Substitutions in a minibinder designed against Paenibacillus FliT

The target is the flagellar protein FliT from Paenibacillus.

Target sequence: MELIENLFQQLINKSEDLLRIFKTPPLPEDFNEVDHLFASRDELLEQLEQHLQRTAEVKQFTHIYNAWQTIELELRTIVQNTMQELDLKVKAAKNLHSQAQTNSNKYDSYLKQMPYGAFLDKKR

Starting binder sequence: MEESLEELEKKEKKLKKFFRRIRHREAKGSSLYEVGVLIEESEEDDSEESKKEKKELKEEAKKIYEEFKDSDAETIEKARKVVREIIKERLN

This is the structural model for those sequences.
């Protein structure tokens, strides 16, 4: 396997390892493995770019380059979907917390601002 | 099963950081690969003058990519477009 093709294959393997982590719930408690995989992927790409600088014929690698890009798109999609799911949970948790806090503050404000209770709290 | 708001926010912050890293890497892509493809597609002859110009274009592209390597994804994408346009003009 040519050196450049081997580097593309290693990039693919690192991106697939990242995909597996995000596809296999639960997400890890710490993200040290994810950080390491990103760092390894970045190092491989830097090596690849150095070899590509010295290589005149690179179109032979189009198939493996496109394969790597497809996996990278899948990685972006799954991370984005995971992030959107988590955002919904955060918003739901904030709404419950805000409702409890607003009810408490509402009674405090009502008691202090009688008879000016017509000053209504407007939603932002 | 019952994650606190604080735990959810910590995970969200980490995922946002990773998403930015993915987007940043996607913007960079394999920039010298695409330069190499453009040069190979140019159909320039193999004269010594042409080989020297192709080598100089690769070196110029590398310098531009190094200058912008820590920029945001949008800036990197713009730099890649400029490099592709320079190559197309110089080799056509």
């Amino acid at each position: 396997m040519e050196l450049i093709e081997n580097l593309f294959q290693q990039l693919i393997n690192k991106s697939e390892d990242l995909l597996r982590i995000f596809k296999t719930p639960p997400l890890p408690e710490d993200f040290n493995e994810v950080d390491h995989l990103f760092a390894s992927r970045d190092e491989l790409l830097e090596q690849l770019e150095q070899h590509l600088q010295r290589t005149a014929e690179v179109k032979q690698f189009t198939h493996i380059y496109n394969a790597w890009q497809t996996i990278e798109l899948e990685l972006r999609t799954i991370v984005q979907n995971t992030m959107q799911e988590l955002d919904l949970k955060v918003k739901a948790a904030k709404n419950l917390h805000s409702q409890a806090q607003t009810n408490s503050n509402k009674y405090d404000s009502y008691l202090k601002q009688m008879p000016y209770g017509a000053f209504l709290d407007k939603k932002r | 099963m019952e994650e606190s708001l604080e735990e959810l926010e910590k995970k969200e912050k980490k995922l946002k950081k990773f998403f930015r890293r993915i987007r940043h890497r996607e913007a960079k892509g394999s920039s010298l690969y695409e330069v190499g493809v453009l040069i190979e597609e140019s159909e320039e002859d193999d004269s010594e003058e042409s080989k020297k110009e192709k080598k100089e274009l690769k070196e110029e592209a590398k310098k531009i990519y190094e200058e912008f390597k820590d920029s945001d994804a949008e800036t990197i994408e713009k730099a890649r477009k400029v490099v592709r346009e320079i190559i197309k003009e110089r080799l056509n």

All structures and effects on binding described here come from computation rather than measurement.

Variant 1 gives the starting binder, the initial baseline, tyrosine in place of Gly29 and serine in place of Glu40, and it ranks worse. Tyr29 rests against target Leu45 and Glu49, which glycine only grazes. Ser40, however, trades glutamate's hydrogen bonds to the backbone of the target's Val58–Lys59 loop for a bond to Ala56. Either substitution could be responsible, and neither is kept.

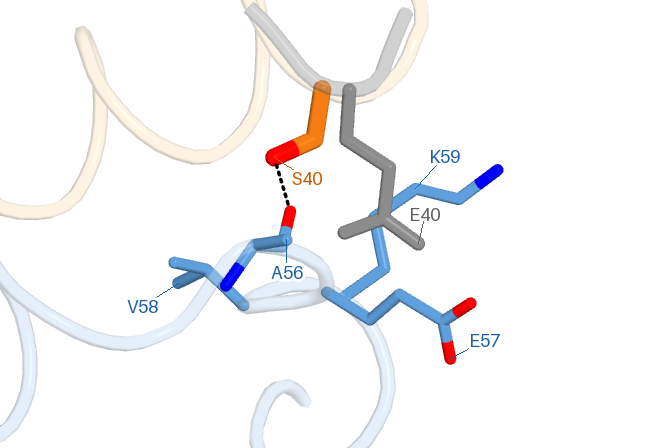
Serine in place of binder Glu40 beside target Ala56 to Lys59, with the old side chain gray, the new one orange and target residues blue. Dashes in these pictures mark polar contacts in a single prediction; the text counts only contacts that most of the models share.

Variant 2, with histidine in place of Leu32 and aspartate in place of Glu40, is predicted to be harmless but no improvement. His32 retains the backbone hydrogen bond to target Glu49 and adds contact with Leu52. Asp40 bonds to the target backbone from Glu57 to Lys59, suggesting that a shorter acid can also hold this loop. The baseline stays.

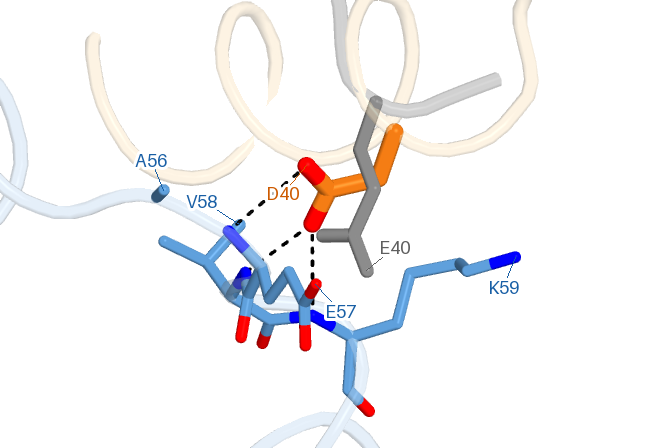
Aspartate in place of binder Glu40, with target Ala56, Glu57, Val58 and Lys59.

With glutamine in place of Gly29 and proline in place of Glu59, variant 3 is less likely to bind, by the model. Gln29 meets target Leu45, Glu49 and Trp68 and forms backbone hydrogen bonds, while Pro59 has no steady target contact. The new contacts do not explain the decline. Proline may disturb the binder's second helix, or a polar amide may suit the surroundings of Leu45 and Trp68 poorly.

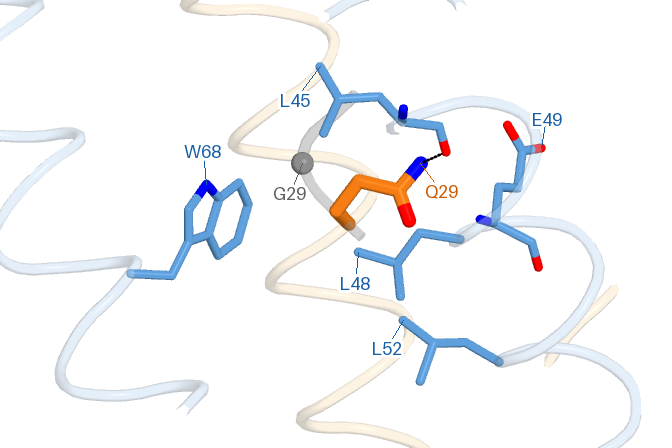
Glutamine in place of binder Gly29, with target Leu45, Leu48, Glu49, Leu52 and Trp68.

Variant 4 carries glutamate in place of Tyr33 and aspartate in place of Glu40, and it ranks far worse. The model cannot place this binder reliably. In the baseline, Tyr33 sits among target Phe8, Leu52, Val58, Phe61 and Tyr65 and hydrogen-bonds to Thr62. Since Asp40 is tolerated in variant 2, the likelier cause is a short, negatively charged side chain facing this hydrophobic patch.

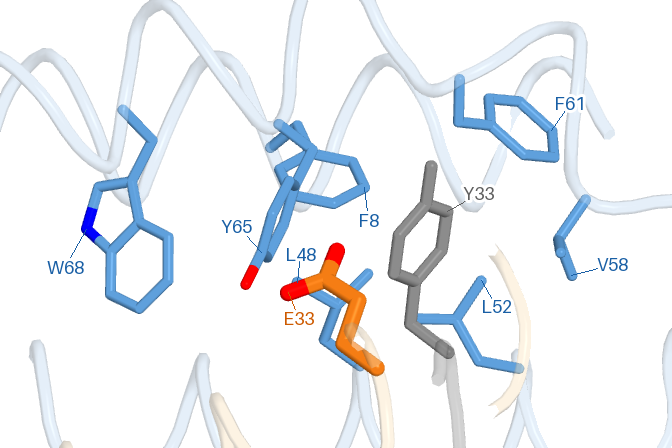
Glutamate in place of binder Tyr33, with target Phe8, Leu52, Val58, Phe61 and Tyr65.

In variant 5, glutamate in place of Tyr33 and lysine in place of Glu59 are predicted to destabilize the complex severely. Again no dependable binding arrangement emerges. Binder Glu59 only brushes target Gln53 in the baseline, so suspicion falls on the shared Glu33, whose carboxylate would be costly to remove from water.

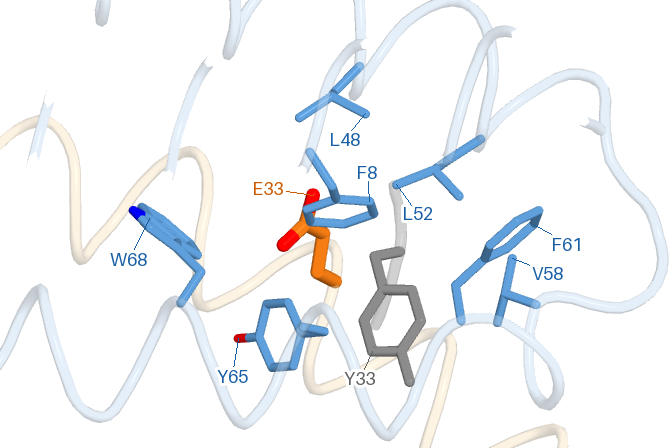
Glutamate in place of binder Tyr33, shown with target residues including Leu48, Leu52, Tyr65 and Trp68.

Variant 6 has alanine in place of Leu5 and glutamine in place of Glu40, and the modelled interface deteriorates. Ala5 still touches target Lys94 but no longer reaches Ala93. Gln40 preserves the hydrogen bonds to the target loop, though without a negative charge beside Lys59. Lost hydrophobic contact and lost charge are both plausible causes.

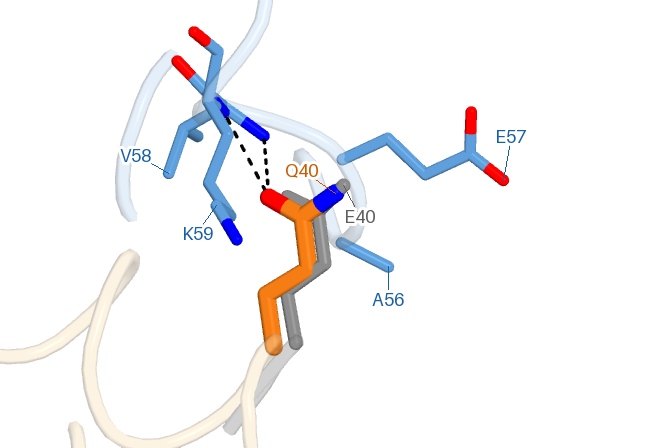
Glutamine in place of binder Glu40, with target Ala56 to Lys59.

Tyrosine in place of Leu5 and glutamine in place of Arg25 leave variant 7 ranked about level with the baseline, which is retained. Tyr5 covers target Val90 as well as Ala93 and Lys94. Gln25 gives up the salt bridge to target Asp42, but hydrogen-bonds to Asp42 and Arg41 and removes a positive charge from beside Arg41. These effects may offset each other.

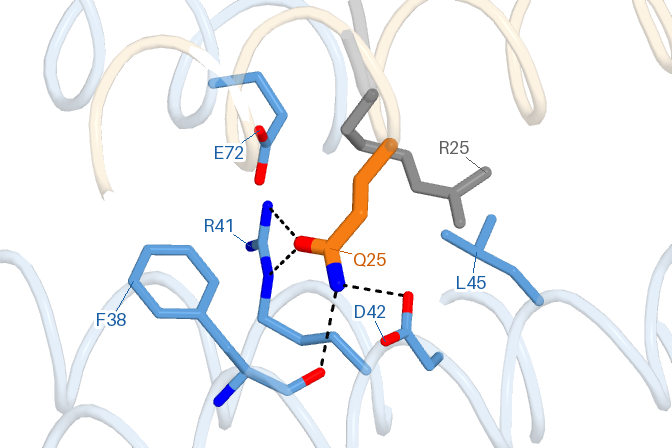
Glutamine in place of binder Arg25, with target Phe38, Arg41, Asp42 and Leu45.

Variant 8 combines glycine in place of Arg25 with methionine in place of Glu40, a pairing predicted to be harmful. Gly25 has no side chain to pair with target Asp42 or cover Leu45, and glycine tends to weaken helices. Met40 touches only target Ala56 and loses the hydrogen bonds to the loop. Both sites shed polar interactions, so both may contribute.

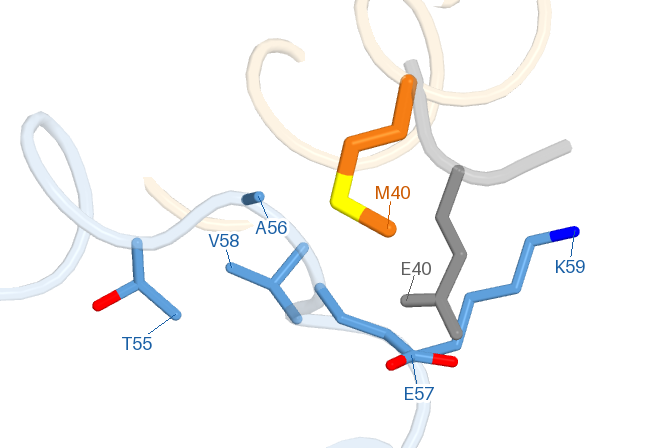
Methionine in place of binder Glu40, with target Thr55 to Lys59.

Variant 9 introduces tyrosine in place of Phe18 and histidine in place of Leu32, and it ranks better. Tyr18 keeps the ring's contacts with target Phe31, Val34 and Phe38, while its hydroxyl adds a hydrogen bond to Asp35. Tyrosine thus seems suited to a hydrophobic surface with an acidic edge. His32 again reaches target Leu52. The level result of variant 2 hints that Tyr18 matters more, but neither substitution is tested alone. Both enter the baseline.

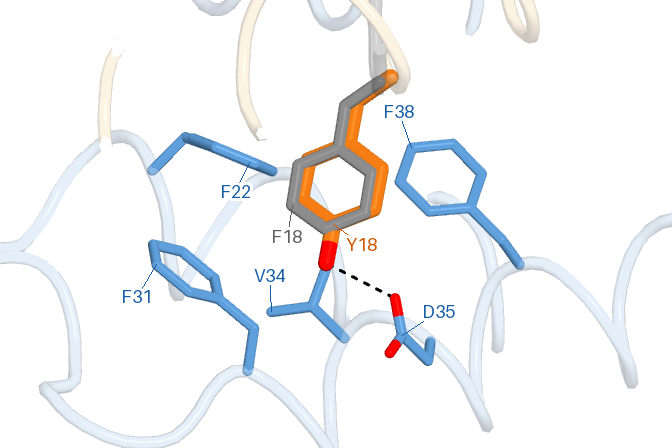
Tyrosine in place of binder Phe18, with target Phe22, Phe31, Val34, Asp35 and Phe38.

Arginine in place of Lys28 and leucine in place of Gly29, in variant 10, are predicted to stabilize the complex. Lys28 has no consistent partner, whereas Arg28 forms salt bridges with target Glu46 and Glu49. Leu29 fills the space against target Leu45, Leu48, Glu49 and Trp68 that glycine leaves open. Charge pairing and hydrophobic burial probably complement each other, although their shares are unknown. This variant, which retains Tyr18 and His32, becomes the baseline.

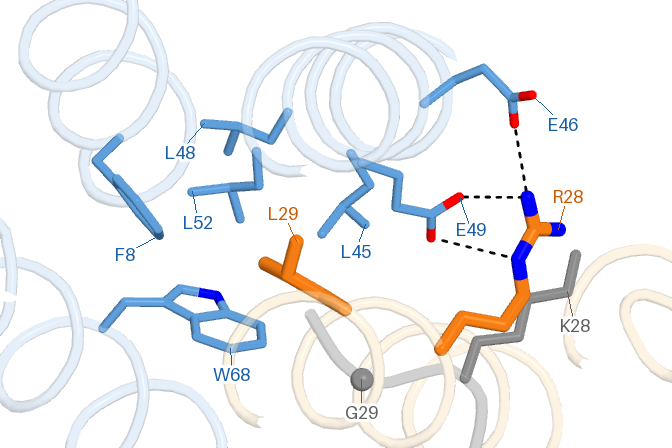
Leucine in place of binder Gly29 and arginine in place of Lys28, with target Leu45, Glu46, Leu48, Glu49 and Trp68.

Variant 11, bearing glutamate in place of Leu5 and tryptophan in place of Lys58, ranks worse. Glu5 stays near target Ala93 and Lys94 but loses the contact that leucine now makes with Val90. Trp58 lies against target Gln53 and bonds to its backbone instead of that of Thr55. As in variant 6, position 5 loses hydrophobic bulk, though the tryptophan could equally be at fault.

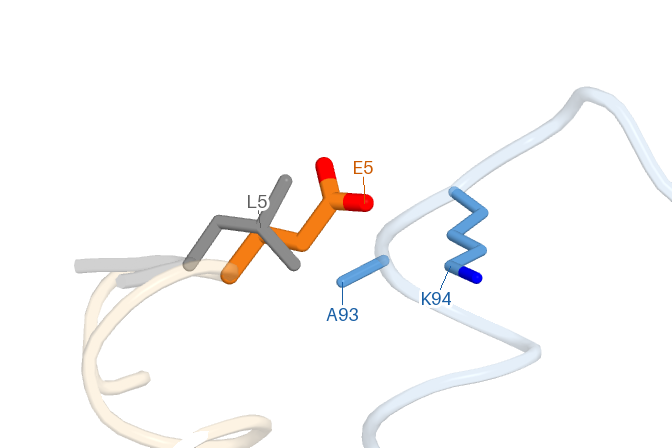
Glutamate in place of binder Leu5 beside target Ala93 and Lys94, with the old binder laid onto the new pose.

With valine in place of Leu29 and phenylalanine in place of Ser30, the modelled interface of variant 12 deteriorates sharply. The shorter Val29 keeps target Leu45 and Trp68 but misses Leu48 and Glu49. Phe30 cannot make serine's hydrogen bonds to target Tyr65 and Gln69, and its ring finds little contact in return. Salt bridges from binder Arg25 to Glu49 and from Arg28 to Glu46 also disappear, suggesting that this whole stretch of helix seats less well.

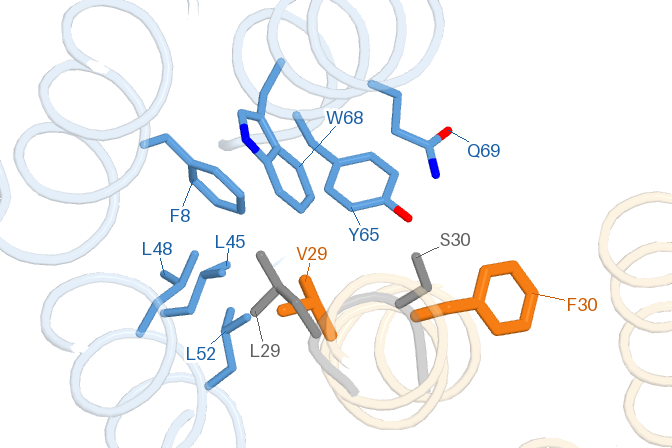
Valine in place of binder Leu29 and phenylalanine in place of Ser30, with target Leu45, Leu48, Tyr65, Trp68 and Gln69.

Variant 13 has glutamate in place of Lys11 and serine in place of Lys62, and its rank is essentially unchanged. Glu11 touches target Phe31 and Leu86 just as lysine does, and Ser62 still meets target Gln53. Neither lysine forms a salt bridge with the target, which may be why their charges seem dispensable. The baseline is kept.

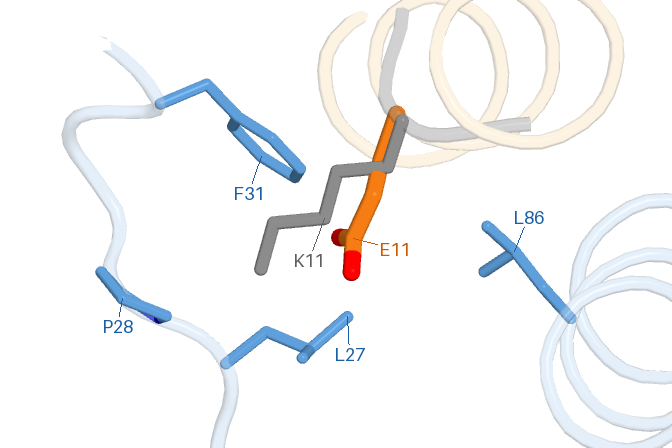
Glutamate in place of binder Lys11, with target Leu27, Pro28, Phe31 and Leu86.

Leucine in place of His32 and phenylalanine in place of Tyr33 are predicted to be neutral in variant 14, and are not carried forward. The restored Leu32 contacts target Glu49, Leu52 and Gln53. Phe33 loses the hydrogen bonds to target Thr62 but extends its contacts to Phe8 and Phe61. Wider hydrophobic contact may compensate for the missing hydroxyl.

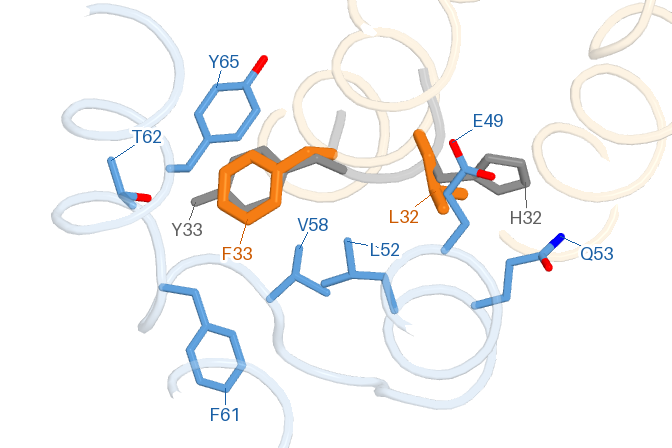
Phenylalanine in place of binder Tyr33 and leucine in place of His32, with target Glu49, Leu52, Gln53, Phe61, Thr62 and Tyr65.

Variant 15, with histidine in place of Arg25 and methionine in place of Glu26, is about as likely to bind as the baseline, by the model. His25 exchanges salt bridges to target Asp42, Glu46 and Glu49 for hydrogen bonds to Arg41 and Asp42. Met26 loses the salt bridge to target Arg76, stays against Trp68 and Glu72, and adds Leu73. Hydrogen bonding and packing apparently can substitute for these ion pairs. The baseline stands.

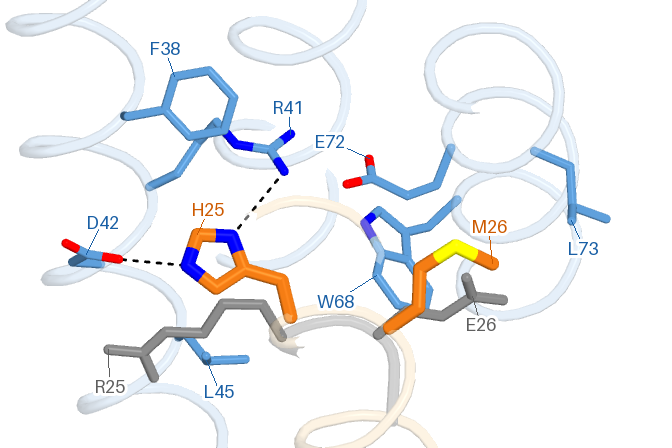
Histidine in place of binder Arg25 and methionine in place of Glu26, with target Arg41, Asp42, Leu45, Trp68, Glu72 and Leu73.

In variant 16, tyrosine in place of Leu15 and glutamine in place of Arg28 are predicted to be harmful. Tyr15 keeps leucine's contacts with target Phe22, Thr82, Met83 and Leu86 and adds Phe31 and Val79. Gln28 loses the salt bridges to target Glu46 and Glu49. That loss may count, but the larger ring could also crowd its site, since binder Ile22 and Glu26 both lose contact with target Glu72.

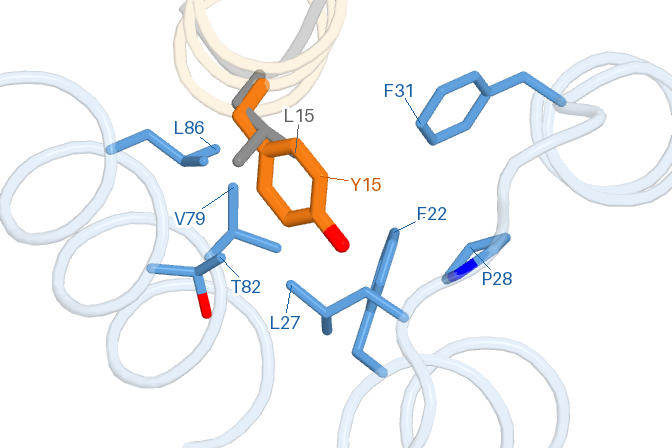
Tyrosine in place of binder Leu15, with target Phe22, Phe31, Val79, Thr82 and Leu86.

Variant 17 takes leucine in place of Arg28 and lysine in place of Tyr33, and it ranks about the same, leaving the baseline unchanged. Leu28 scarcely reaches target Glu49, so the Arg28 salt bridges appear not to be essential. Lys33 loses target Leu52 and Val58 but lies along Tyr65 and hydrogen-bonds to Thr62. The contacts do not fully explain this tolerance. Lysine's long aliphatic stem may replace part of the ring in a way glutamate cannot, although glutamate is tested only in the starting binder.

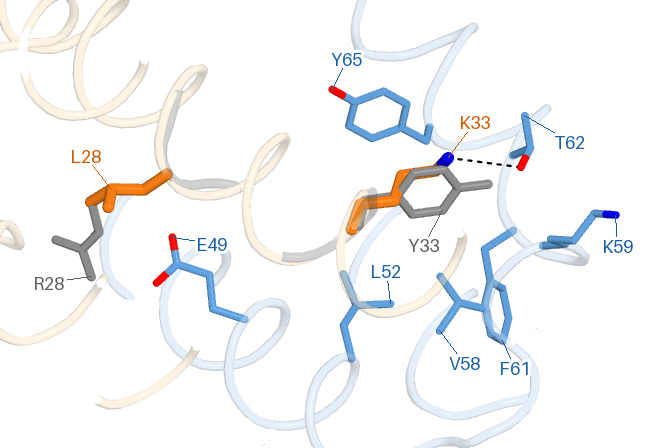
Lysine in place of binder Tyr33 and leucine in place of Arg28, with target Glu49, Leu52, Val58, Thr62 and Tyr65.

For variant 18, with isoleucine in place of Arg25 and phenylalanine in place of Tyr33, the modelled interface deteriorates. Ile25 contacts target Leu11, Arg41, Leu45 and Trp68 but offers no polar partner to Asp42, Glu46 or Glu49. Phe33 again occupies the hydrophobic patch without bonding to target Thr62. Because Phe33 is tolerated in variant 14, Ile25 is the likelier cause, consistent with the tolerance of polar glutamine and histidine there.

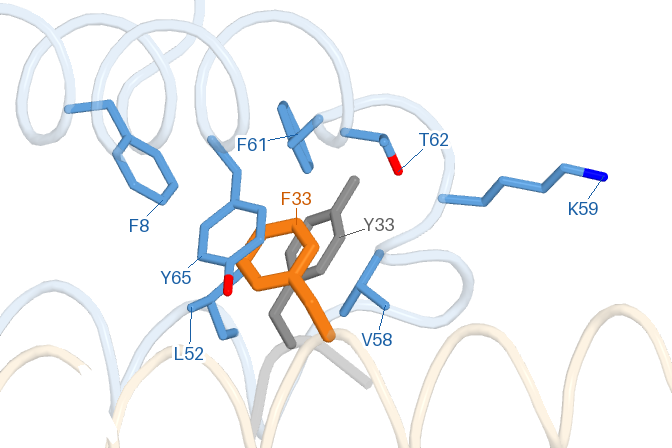
Phenylalanine in place of binder Tyr33, with target Phe8, Leu52, Val58, Phe61, Thr62 and Tyr65.

The best design overall is variant 10, which carries Tyr18, Arg28, Leu29 and His32 and ranks far better than the starting binder, with a confidently predicted interface.

Final binder sequence: MEESLEELEKKEKKLKKYFRRIRHREARLSSHYEVGVLIEESEEDDSEESKKEKKELKEEAKKIYEEFKDSDAETIEKARKVVREIIKERLN

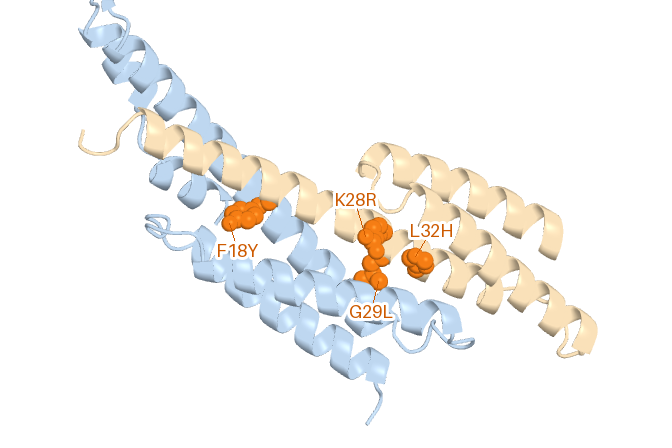
The whole final complex, with the target pale blue, the binder pale orange and side chains that differ from the start as orange spheres.

Against FliT, the predictions favor a long helix with a hydrophobic face and polar partners along its edges. Binder Leu15, Tyr18, Phe19 and Ile22 cover the target surface around Phe22, Phe31, Phe38, Val79 and Met83, with the Tyr18 hydroxyl reaching Asp35, although positions 19 and 22 are never varied. Leucine is favored at binder position 29, against target Leu45, Leu48 and Trp68, beside a small hydrogen-bonding residue at 30. Position 33 accepts tyrosine, phenylalanine or lysine near target Tyr65, and position 5 appears to prefer a large hydrophobic or aromatic side chain.

At the polar edges, the predictions favor arginine, glutamine or histidine at binder position 25, facing target Asp42, and an acid at 40 to hold the backbone of the loop around target Lys59. Arginine at 28 complements target Glu46 and Glu49 but seems replaceable. They disfavor glutamate at 33 and the pairing of valine at 29 with phenylalanine at 30 most strongly, and more tentatively glycine or isoleucine at 25, neutral residues at 40, tyrosine at 15 and proline in the second helix. Because every variant changes two residues, these preferences remain inferences.